The target was a phage integrase N-terminal SAM-like domain-containing protein from Actinomycetes.

Target sequence: METILLAPSASLPVEDRLHLAIAAYLARYKDLSRKHAATDLRAFVSWCQERGLQPLQAQRPHIELYVRWMQEQARYKPSTVSRRLSVVIGFFRTCVIDGVLEHSPADYVRRPHVPPESPTLA

Starting nanobody, numbered sequentially along the chain: QVQLQESGGGLVQPGGSLRLSCIASGRLTSDYVMGWFRQVPGKERTFVSGILWTRDSIYYVNSVKGRFTISRDRAKNTVYLQMNSLKPEDTAVYYCAAFKTTTLILYWGQGTQVTVSS

This is the structural model for those sequences.
Amino acid sequence: METILLAPSASLPVEDRLHLAIAAYLARYKDLSRKHAATDLRAFVSWCQERGLQPLQAQRPHIELYVRWMQEQARYKPSTVSRRLSVVIGFFRTCVIDGVLEHSPADYVRRPHVPPESPTLA
Amino acid sequence: QVQLQESGGGLVQPGGSLRLSCIASGRLTSDYVMGWFRQVPGKERTFVSGILWTRDSIYYVNSVKGRFTISRDRAKNTVYLQMNSLKPEDTAVYYCAAFKTTTLILYWGQGTQVTVSS
Repeated sequence: METILLAPSASLPVEDRLHLAIAAYLARYKDLSRKHAATDLRAFVSWCQERGLQPLQAQRPHIELYVRWMQEQARYKPSTVSRRLSVVIGFFRTCVIDGVLEHSPADYVRRPHVPPESPTLA
Repeated sequence: QVQLQESGGGLVQPGGSLRLSCIASGRLTSDYVMGWFRQVPGKERTFVSGILWTRDSIYYVNSVKGRFTISRDRAKNTVYLQMNSLKPEDTAVYYCAAFKTTTLILYWGQGTQVTVSS
């Protein structure tokens, strides 16, 4: 267990923690995949900001609302919803691995059904 | 756009120290995170440490905490990585990066080799 004096997750302003967490996450992607992951993650960050929610303070119900919003209001295809949820899950898992968060709010979020042969944009 | 140039890499024995420098060209606004990444041949580039350009908000991955120190000199448009107590597993190409948080775009330097071996 790391000491409570290790700085980045406990003492930083929430926005600074977010920016550092995003950089750490995106480093795990290569070139084109990084651009796609950044786009998908920006969508989540923007969704949170529009609702006054800090992304690193999101709870499981907020992640579930994001999924529902993508399905019902943004009207994304099921494959797009699944892909964007996967980026959010991966982001929070990285936050746990890197010590930004103690546990992931995306654990146990139900994945939406993706029908067979759903179109996938290249 | 932002262009980055690293320097300060080299060969060092275990337990030794190196100081990396990264000079940025172009204006770094308050929405930048500056950082260091490293890459071992055949593996993915991984995050090492980051610092906000206009604030002293700093992050280190667990494997370098207590050994590495990131800092910046805004007047010189430069970011530093002081690497102490170096271990063979720190051997990698080290890249400077500038991350513009408003666009999520990551700008890269060309890299500098750090080799830790006896």

All structures and binding outcomes described here were computed rather than measured.

## Position 101

The first variant changed the nanobody's T to V at position 101, in CDR3, and predicted binding was essentially unchanged. Both side chains rested against the target's H19. Valine has nearly the shape of threonine, with a methyl in place of the hydroxyl, so the hydroxyl probably contributed little. The starting design remained the template, the design on which the next edit was made.

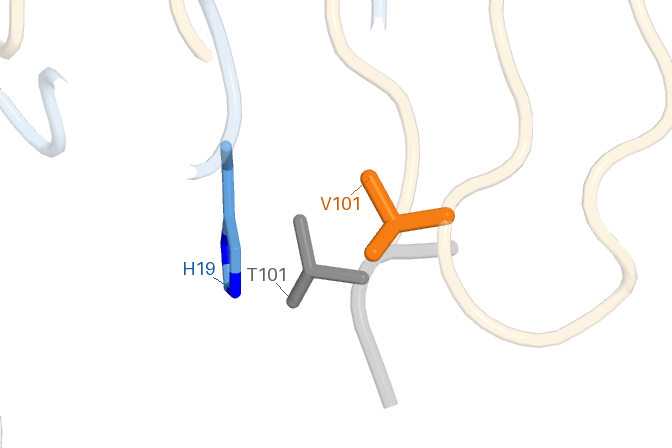
T to V at position 101 beside H19, with the old side chain in gray, the new one in orange and the target in blue. In every panel, a dashed line is a polar contact in that particular model; a bond that most other predictions lack is treated as absent in the text.

## Position 106

Further along CDR3 came L to F at position 106, and the modelled interface improved greatly. Leucine had reached only the target's R34. Phenylalanine kept that contact and spread across A23, L26 and A27, while the binder's L104 also came to lie against L26.

Alanines leave room on a helix surface, and a broad ring can cover them along with a neighboring leucine. Burying that nonpolar patch was the likely source of the gain. This variant became the template.

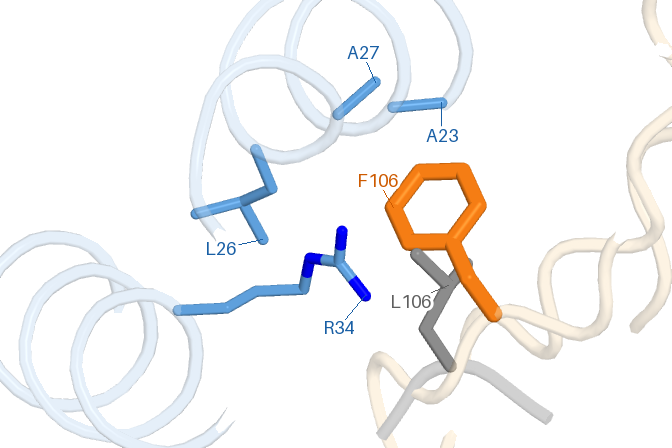
L to F at position 106, with the target's A23, L26, A27 and R34.

## Position 58

In CDR2, I to T at position 58 made predicted affinity fall sharply. Isoleucine had only grazed the target's L12, and threonine only grazed L20. Nearby, however, the binder's L52 lost contact with L20, and its Y59 lost a hydrogen bond to the backbone of the target's V100.

The contacts of position 58 itself did not explain so large an effect. Isoleucine may have helped hold CDR2 in shape, and the template kept it.

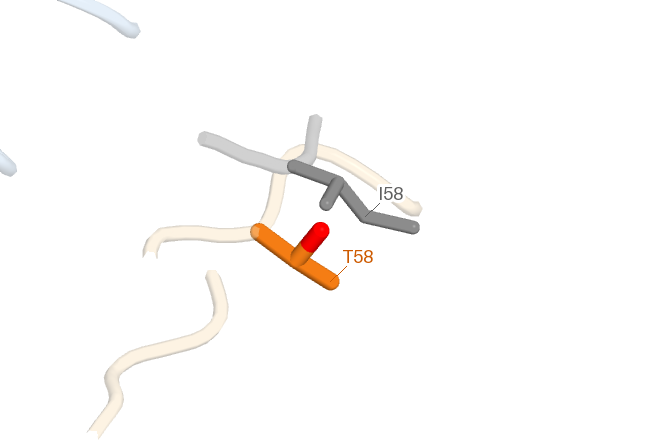
I to T at position 58, with no target residue near enough to be drawn.

## Positions 55, 59, 101 and 103

This variant combined R to S at position 55 and Y to D at position 59 in CDR2 with T to I at position 101 and T to N at position 103 in CDR3. It ranked lower than the template.

Serine gave up the salt bridge from the binder's R55 to the target's D16. The binder's Y59 had lain against the target's S9, D98 and V100 and hydrogen-bonded to the backbone from D98 to V100, whereas aspartate made only glancing contacts. Position 101 still met the target's H19, and position 103 stayed at the fringe of R42. The CDR2 losses looked the likelier cause, though no edit was isolated. None was kept.

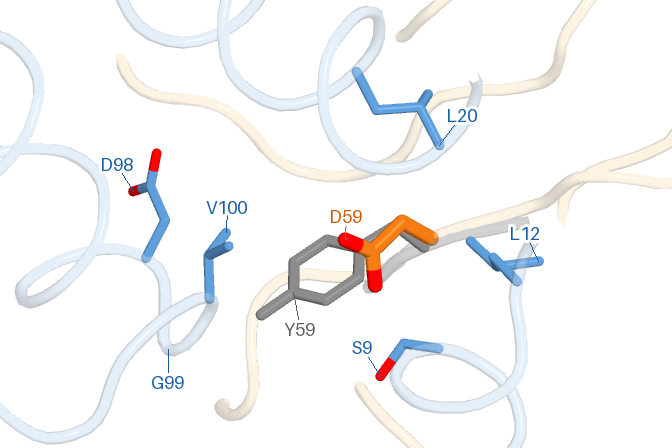
Y to D at position 59, with target residues including S9, D98, G99 and V100.

## Position 57

With S to V at position 57, in CDR2, the modelled interface deteriorated. Serine had both touched the target's D16 and hydrogen-bonded to it, but valine could only touch it. The binder's Y59 also slipped off the target's D98, and its L104 off L26 and R42.

A carboxylate at an interface generally benefits from a hydrogen-bond donor, so removing the hydroxyl probably left D16 less well satisfied. Serine stayed.

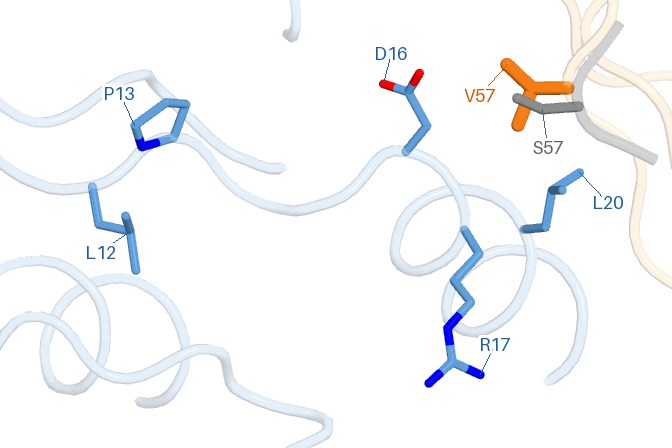
S to V at position 57, with the target's D16 and nearby L12, P13, R17 and L20.

## Positions 52, 58, 101 and 106

Next came L to D at position 52, I to V at position 58, T to V at position 101 and F to I at position 106. Together they were expected to reduce affinity greatly.

In CDR2, aspartate traded leucine's contacts with the target's D16 and L20 for a hydrogen bond to H19, while V58 remained peripheral. In CDR3, V101 had no stable partner, and I106 kept the target's A27 and R34 but uncovered A23 and L26. The binder's V33 gained L20, but its L104 lost L26 and A38. Reduced nonpolar coverage was a plausible cause, though the blame could not be divided. The template stood.

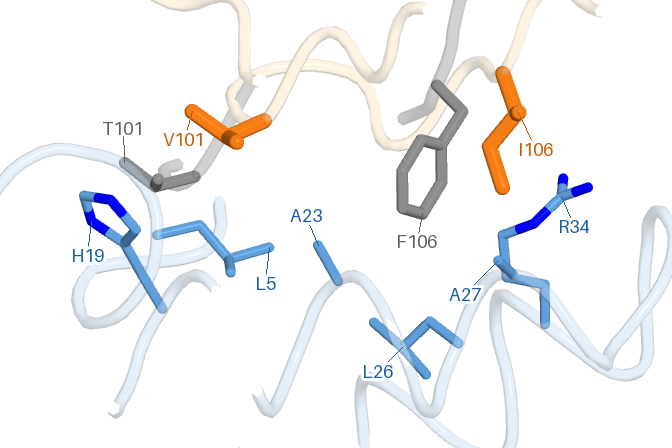
F to I at position 106 and T to V at position 101, with target residues including H19, A23, L26, A27 and R34.

## Position 50

G to D at position 50, in CDR2, caused a steep drop in predicted affinity. Glycine had lain just within reach of the target's L20. Aspartate pressed against that leucine, and the binder's L104 lost the target's L26.

Burying a charge against a hydrocarbon side chain costs hydration and supplies no compensating partner. That penalty, or simple crowding, may have outweighed the added contact. Glycine was retained.

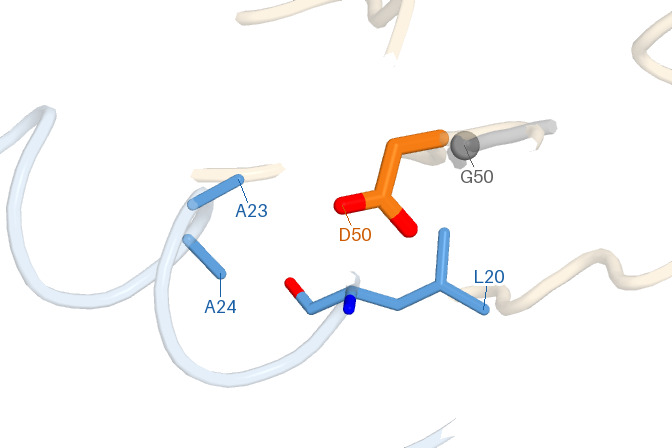
G to D at position 50, with the target's L20, A23 and A24.

## Positions 33, 52, 59 and 104

This variant carried V to M at position 33 in CDR1, L to V at position 52 and Y to Q at position 59 in CDR2, and L to F at position 104 in CDR3. Predicted binding was improved.

Methionine settled against the target's H19 and L20, which valine had only skimmed. F104 added the target's I22 to its existing partners L26, A38 and R42, and the binder's framework W108 reached R34. Meanwhile V52 kept D16 but let go of L20, and Q59 surrendered tyrosine's close contacts and backbone hydrogen bonds.

The larger nonpolar side chains at 33 and 104 may have outweighed those losses, but neither could be credited alone. Tyrosine's hydrogen bonds were evidently dispensable in this combination. All four edits entered the template.

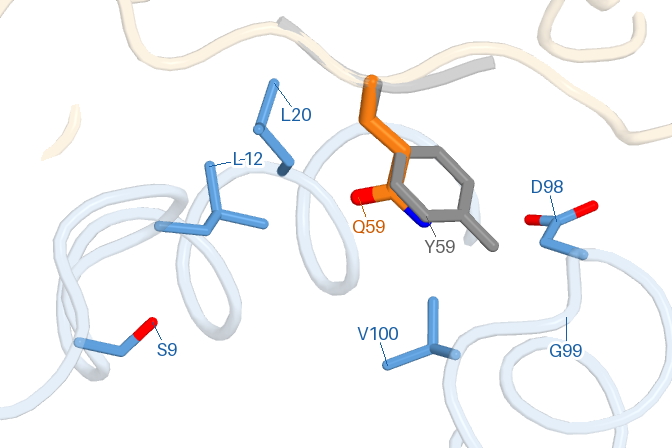
Y to Q at position 59, with the target's S9, L12, L20, D98, G99 and V100.

## Position 57 again

S to D at position 57 was expected to reduce affinity. In place of serine's hydrogen bond, the variant set a negative charge close to the target's negatively charged D16, so repulsion was a likely contributor. Valine and aspartate, different as they are, had both removed that bond and both ranked lower. The template kept serine.

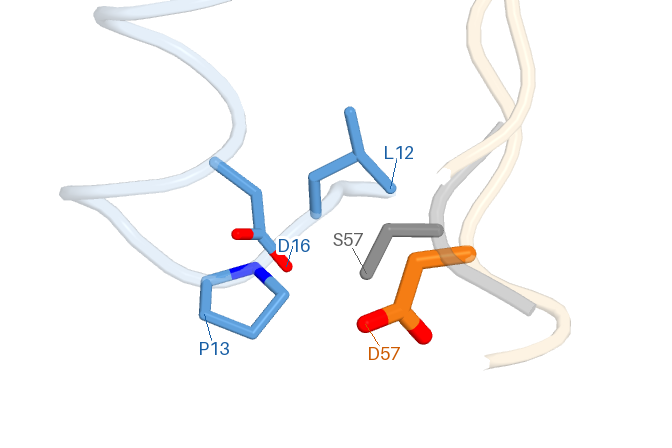
S to D at position 57, with the target's L12, P13 and D16.

## Position 104

After F to W at position 104, predicted affinity increased. Tryptophan held on to the target's I22, L26, A38 and R42 and extended to L41. The gain came even though the binder's F99 lost the target's L26 and the backbone of its T103 lost a hydrogen bond to R42.

These target residues formed a largely nonpolar site between two helices, which the larger indole ring probably filled more completely. This variant became the template.

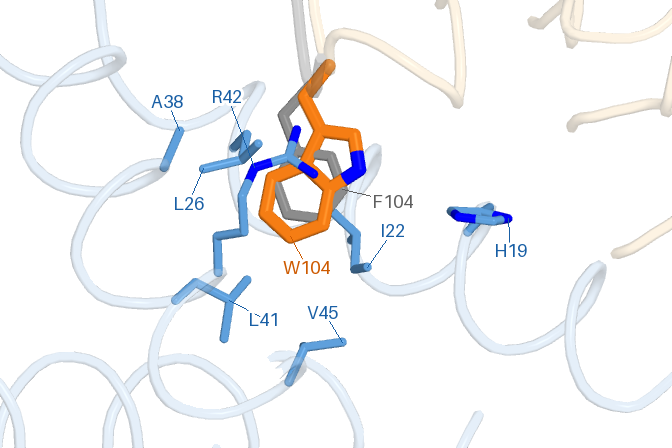
F to W at position 104, with target residues including I22, L26, A38, L41 and R42.

## Position 52

V to T at position 52 left the ranking about where it was. The two similarly shaped side chains both leaned on the target's D16, and the new hydroxyl made no hydrogen bond to it. Valine stayed in the template.

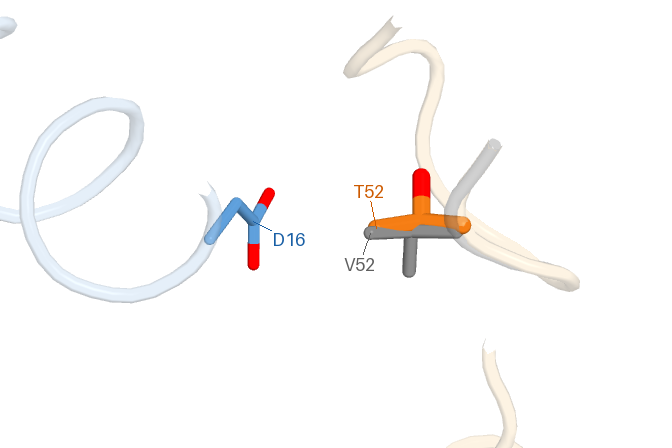
V to T at position 52, beside the target's D16.

## Positions 55, 99, 104 and 106

The edits here were R to I at position 55, F to Y at position 99, W to F at position 104 and F to V at position 106. The modelled interface deteriorated severely.

I55 lost the salt bridge to the target's D16, and V106 left the A23, L26 and A27 patch, merely brushing R34. The nanobody shifted on the target, with F104 moving off L26 and A38 toward H19 and V45. Y99, in CDR3, gained a hydrogen bond to the target's H19, but the binder's framework R45 came near the similarly charged R34.

Shrinking both aromatic anchors while removing the salt bridge may have let the binder slide. All four edits were discarded.

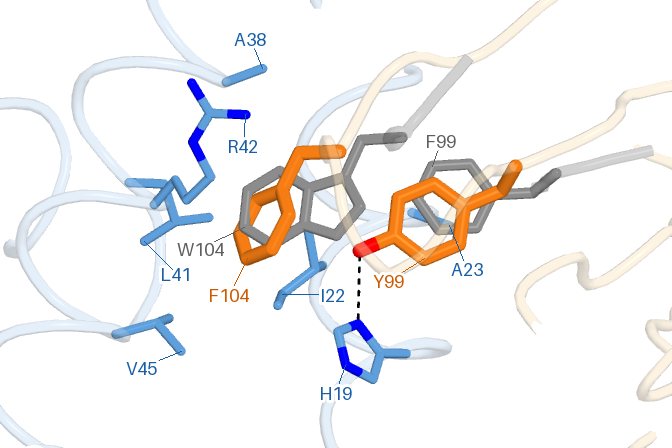
W to F at position 104 and F to Y at position 99, with target residues including H19, I22, A23, L41, R42 and V45.

## Positions 50, 55, 58 and 101

A variant with G to E at position 50, R to L at position 55, I to V at position 58 and T to A at position 101 ranked far lower than the template.

Glutamate put a charge against the target's L20, as aspartate had done earlier. L55 could not form the salt bridge to the target's D16, and the binder's S57 shifted its close contact from D16 to L12. V58 stayed at the margin, and A101 still touched the target's H19. The acid at position 50 was a likely culprit, though not the only candidate. Nothing was carried forward.

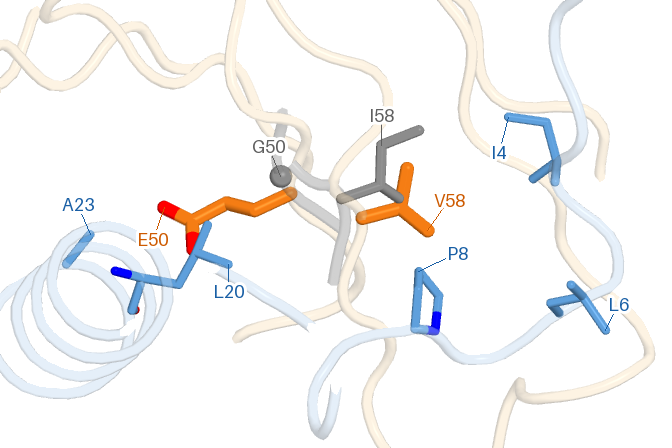
I to V at position 58 and G to E at position 50, with the target's I4, L6, P8, L20 and A23.

## Position 59

Q to L at position 59 made no appreciable difference to predicted binding. Glutamine had hovered near the target's L12, L20, G99 and V100, while leucine made firm contact with L20. That nonpolar pairing looked reasonable, and the contacts did not reveal why it brought no gain. Glutamine remained.

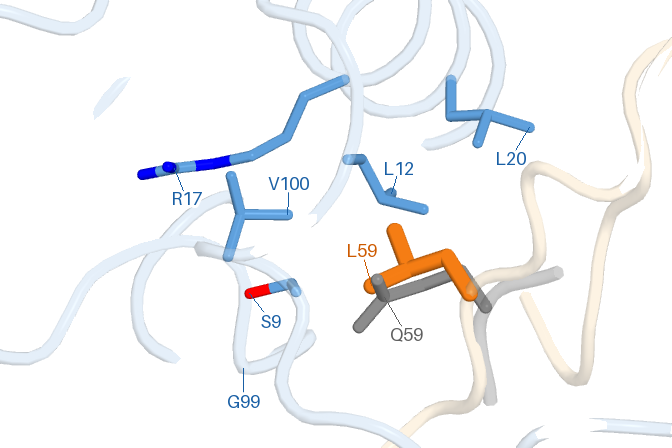
Q to L at position 59, with target residues including L12, L20, G99 and V100.

## Positions 52, 57, 58 and 99

This variant joined V to I at position 52, S to E at position 57, I to K at position 58 and F to L at position 99. Predicted binding was greatly reduced.

I52 gained the target's L20, L99 kept A23, and K58 made little contact. E57 replaced the hydrogen bond to the target's D16 with a like charge. The binder's M33 also lost D16, although its Q59 gained contact with V100 and a hydrogen bond to the G99 backbone. Earlier single edits made positions 57 and 58 the main suspects, without separating them. The template was left as it was.

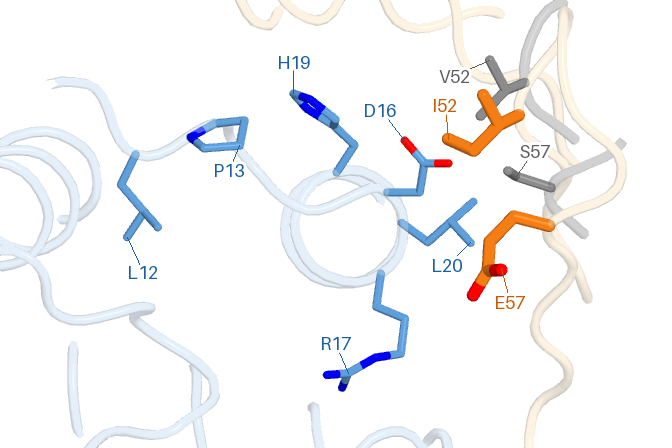
S to E at position 57 and V to I at position 52, with target residues including D16, H19 and L20.

## Position 102

With T to S at position 102, in CDR3, predicted affinity held steady. Either residue only skirted the target's R42, so the lost methyl group probably had little to do there. Threonine was kept.

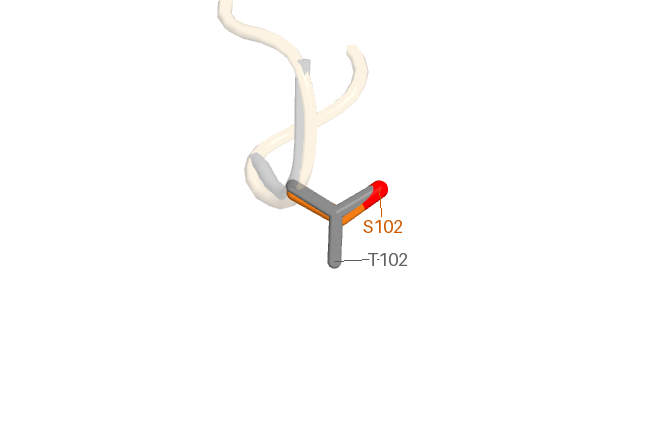
T to S at position 102, with no target residue close enough to appear.

## Position 101 again

T to F at position 101 left predicted binding much the same. The ring met the target's H19, as threonine had. The binder's V52 gained L20 and its F99 gained I22 and L26, while its M33 lost D16 and H19. These changes may have offset one another, and the edit was not adopted.

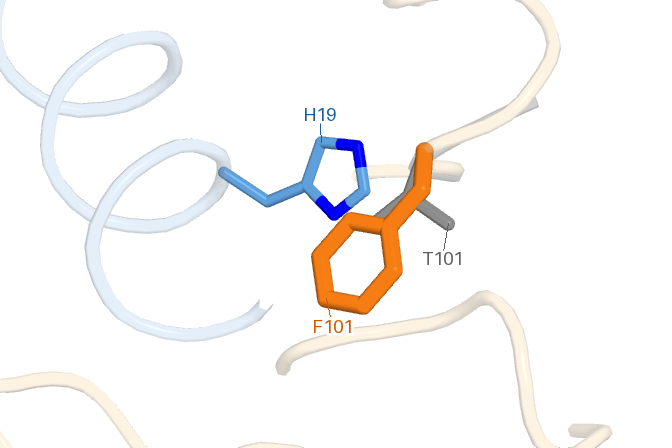
T to F at position 101, beside the target's H19.

## The resulting design

The best design overall was the template established by F to W at position 104. It carried M33, V52, Q59, W104 and F106, ranked far higher than the starting nanobody, and had a confidently predicted interface.

Its sequence was: QVQLQESGGGLVQPGGSLRLSCIASGRLTSDYMMGWFRQVPGKERTFVSGIVWTRDSIQYVNSVKGRFTISRDRAKNTVYLQMNSLKPEDTAVYYCAAFKTTTWIFYWGQGTQVTVSS

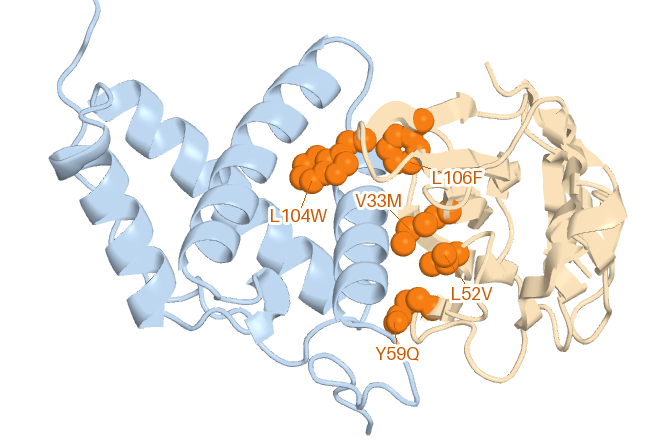
The whole final complex, with the target in pale blue, the binder in pale orange and the side chains that differ from the start as orange spheres.

Above all, the predictions favored large aromatic side chains in CDR3: tryptophan at 104 among the target's I22, L26, A38, L41 and R42, and phenylalanine at 106 across A23, L26, A27 and R34. Around them, the binder's F99 covered A23, and M33 lay against D16, H19 and L20. Framework residues, never edited, also took part, with F37 and W108 on the target's A27, F47 on A24 and D98, V61 on D98, and E44 in a salt bridge with R28.

At the target's D16, the predictions favored the small hydrogen-bond donor serine at binder position 57. They were also consistent with keeping the salt bridge from R55, although that residue was only ever replaced alongside others. Glycine at 50 and isoleucine at 58 were best left alone, while positions 52, 59, 101 and 102 tolerated the single edits tried.

The changes to avoid, by these predictions, were an acid or a nonpolar residue at 57 beside the target's D16, an acid at 50 against its L20, and smaller side chains at 104 and 106.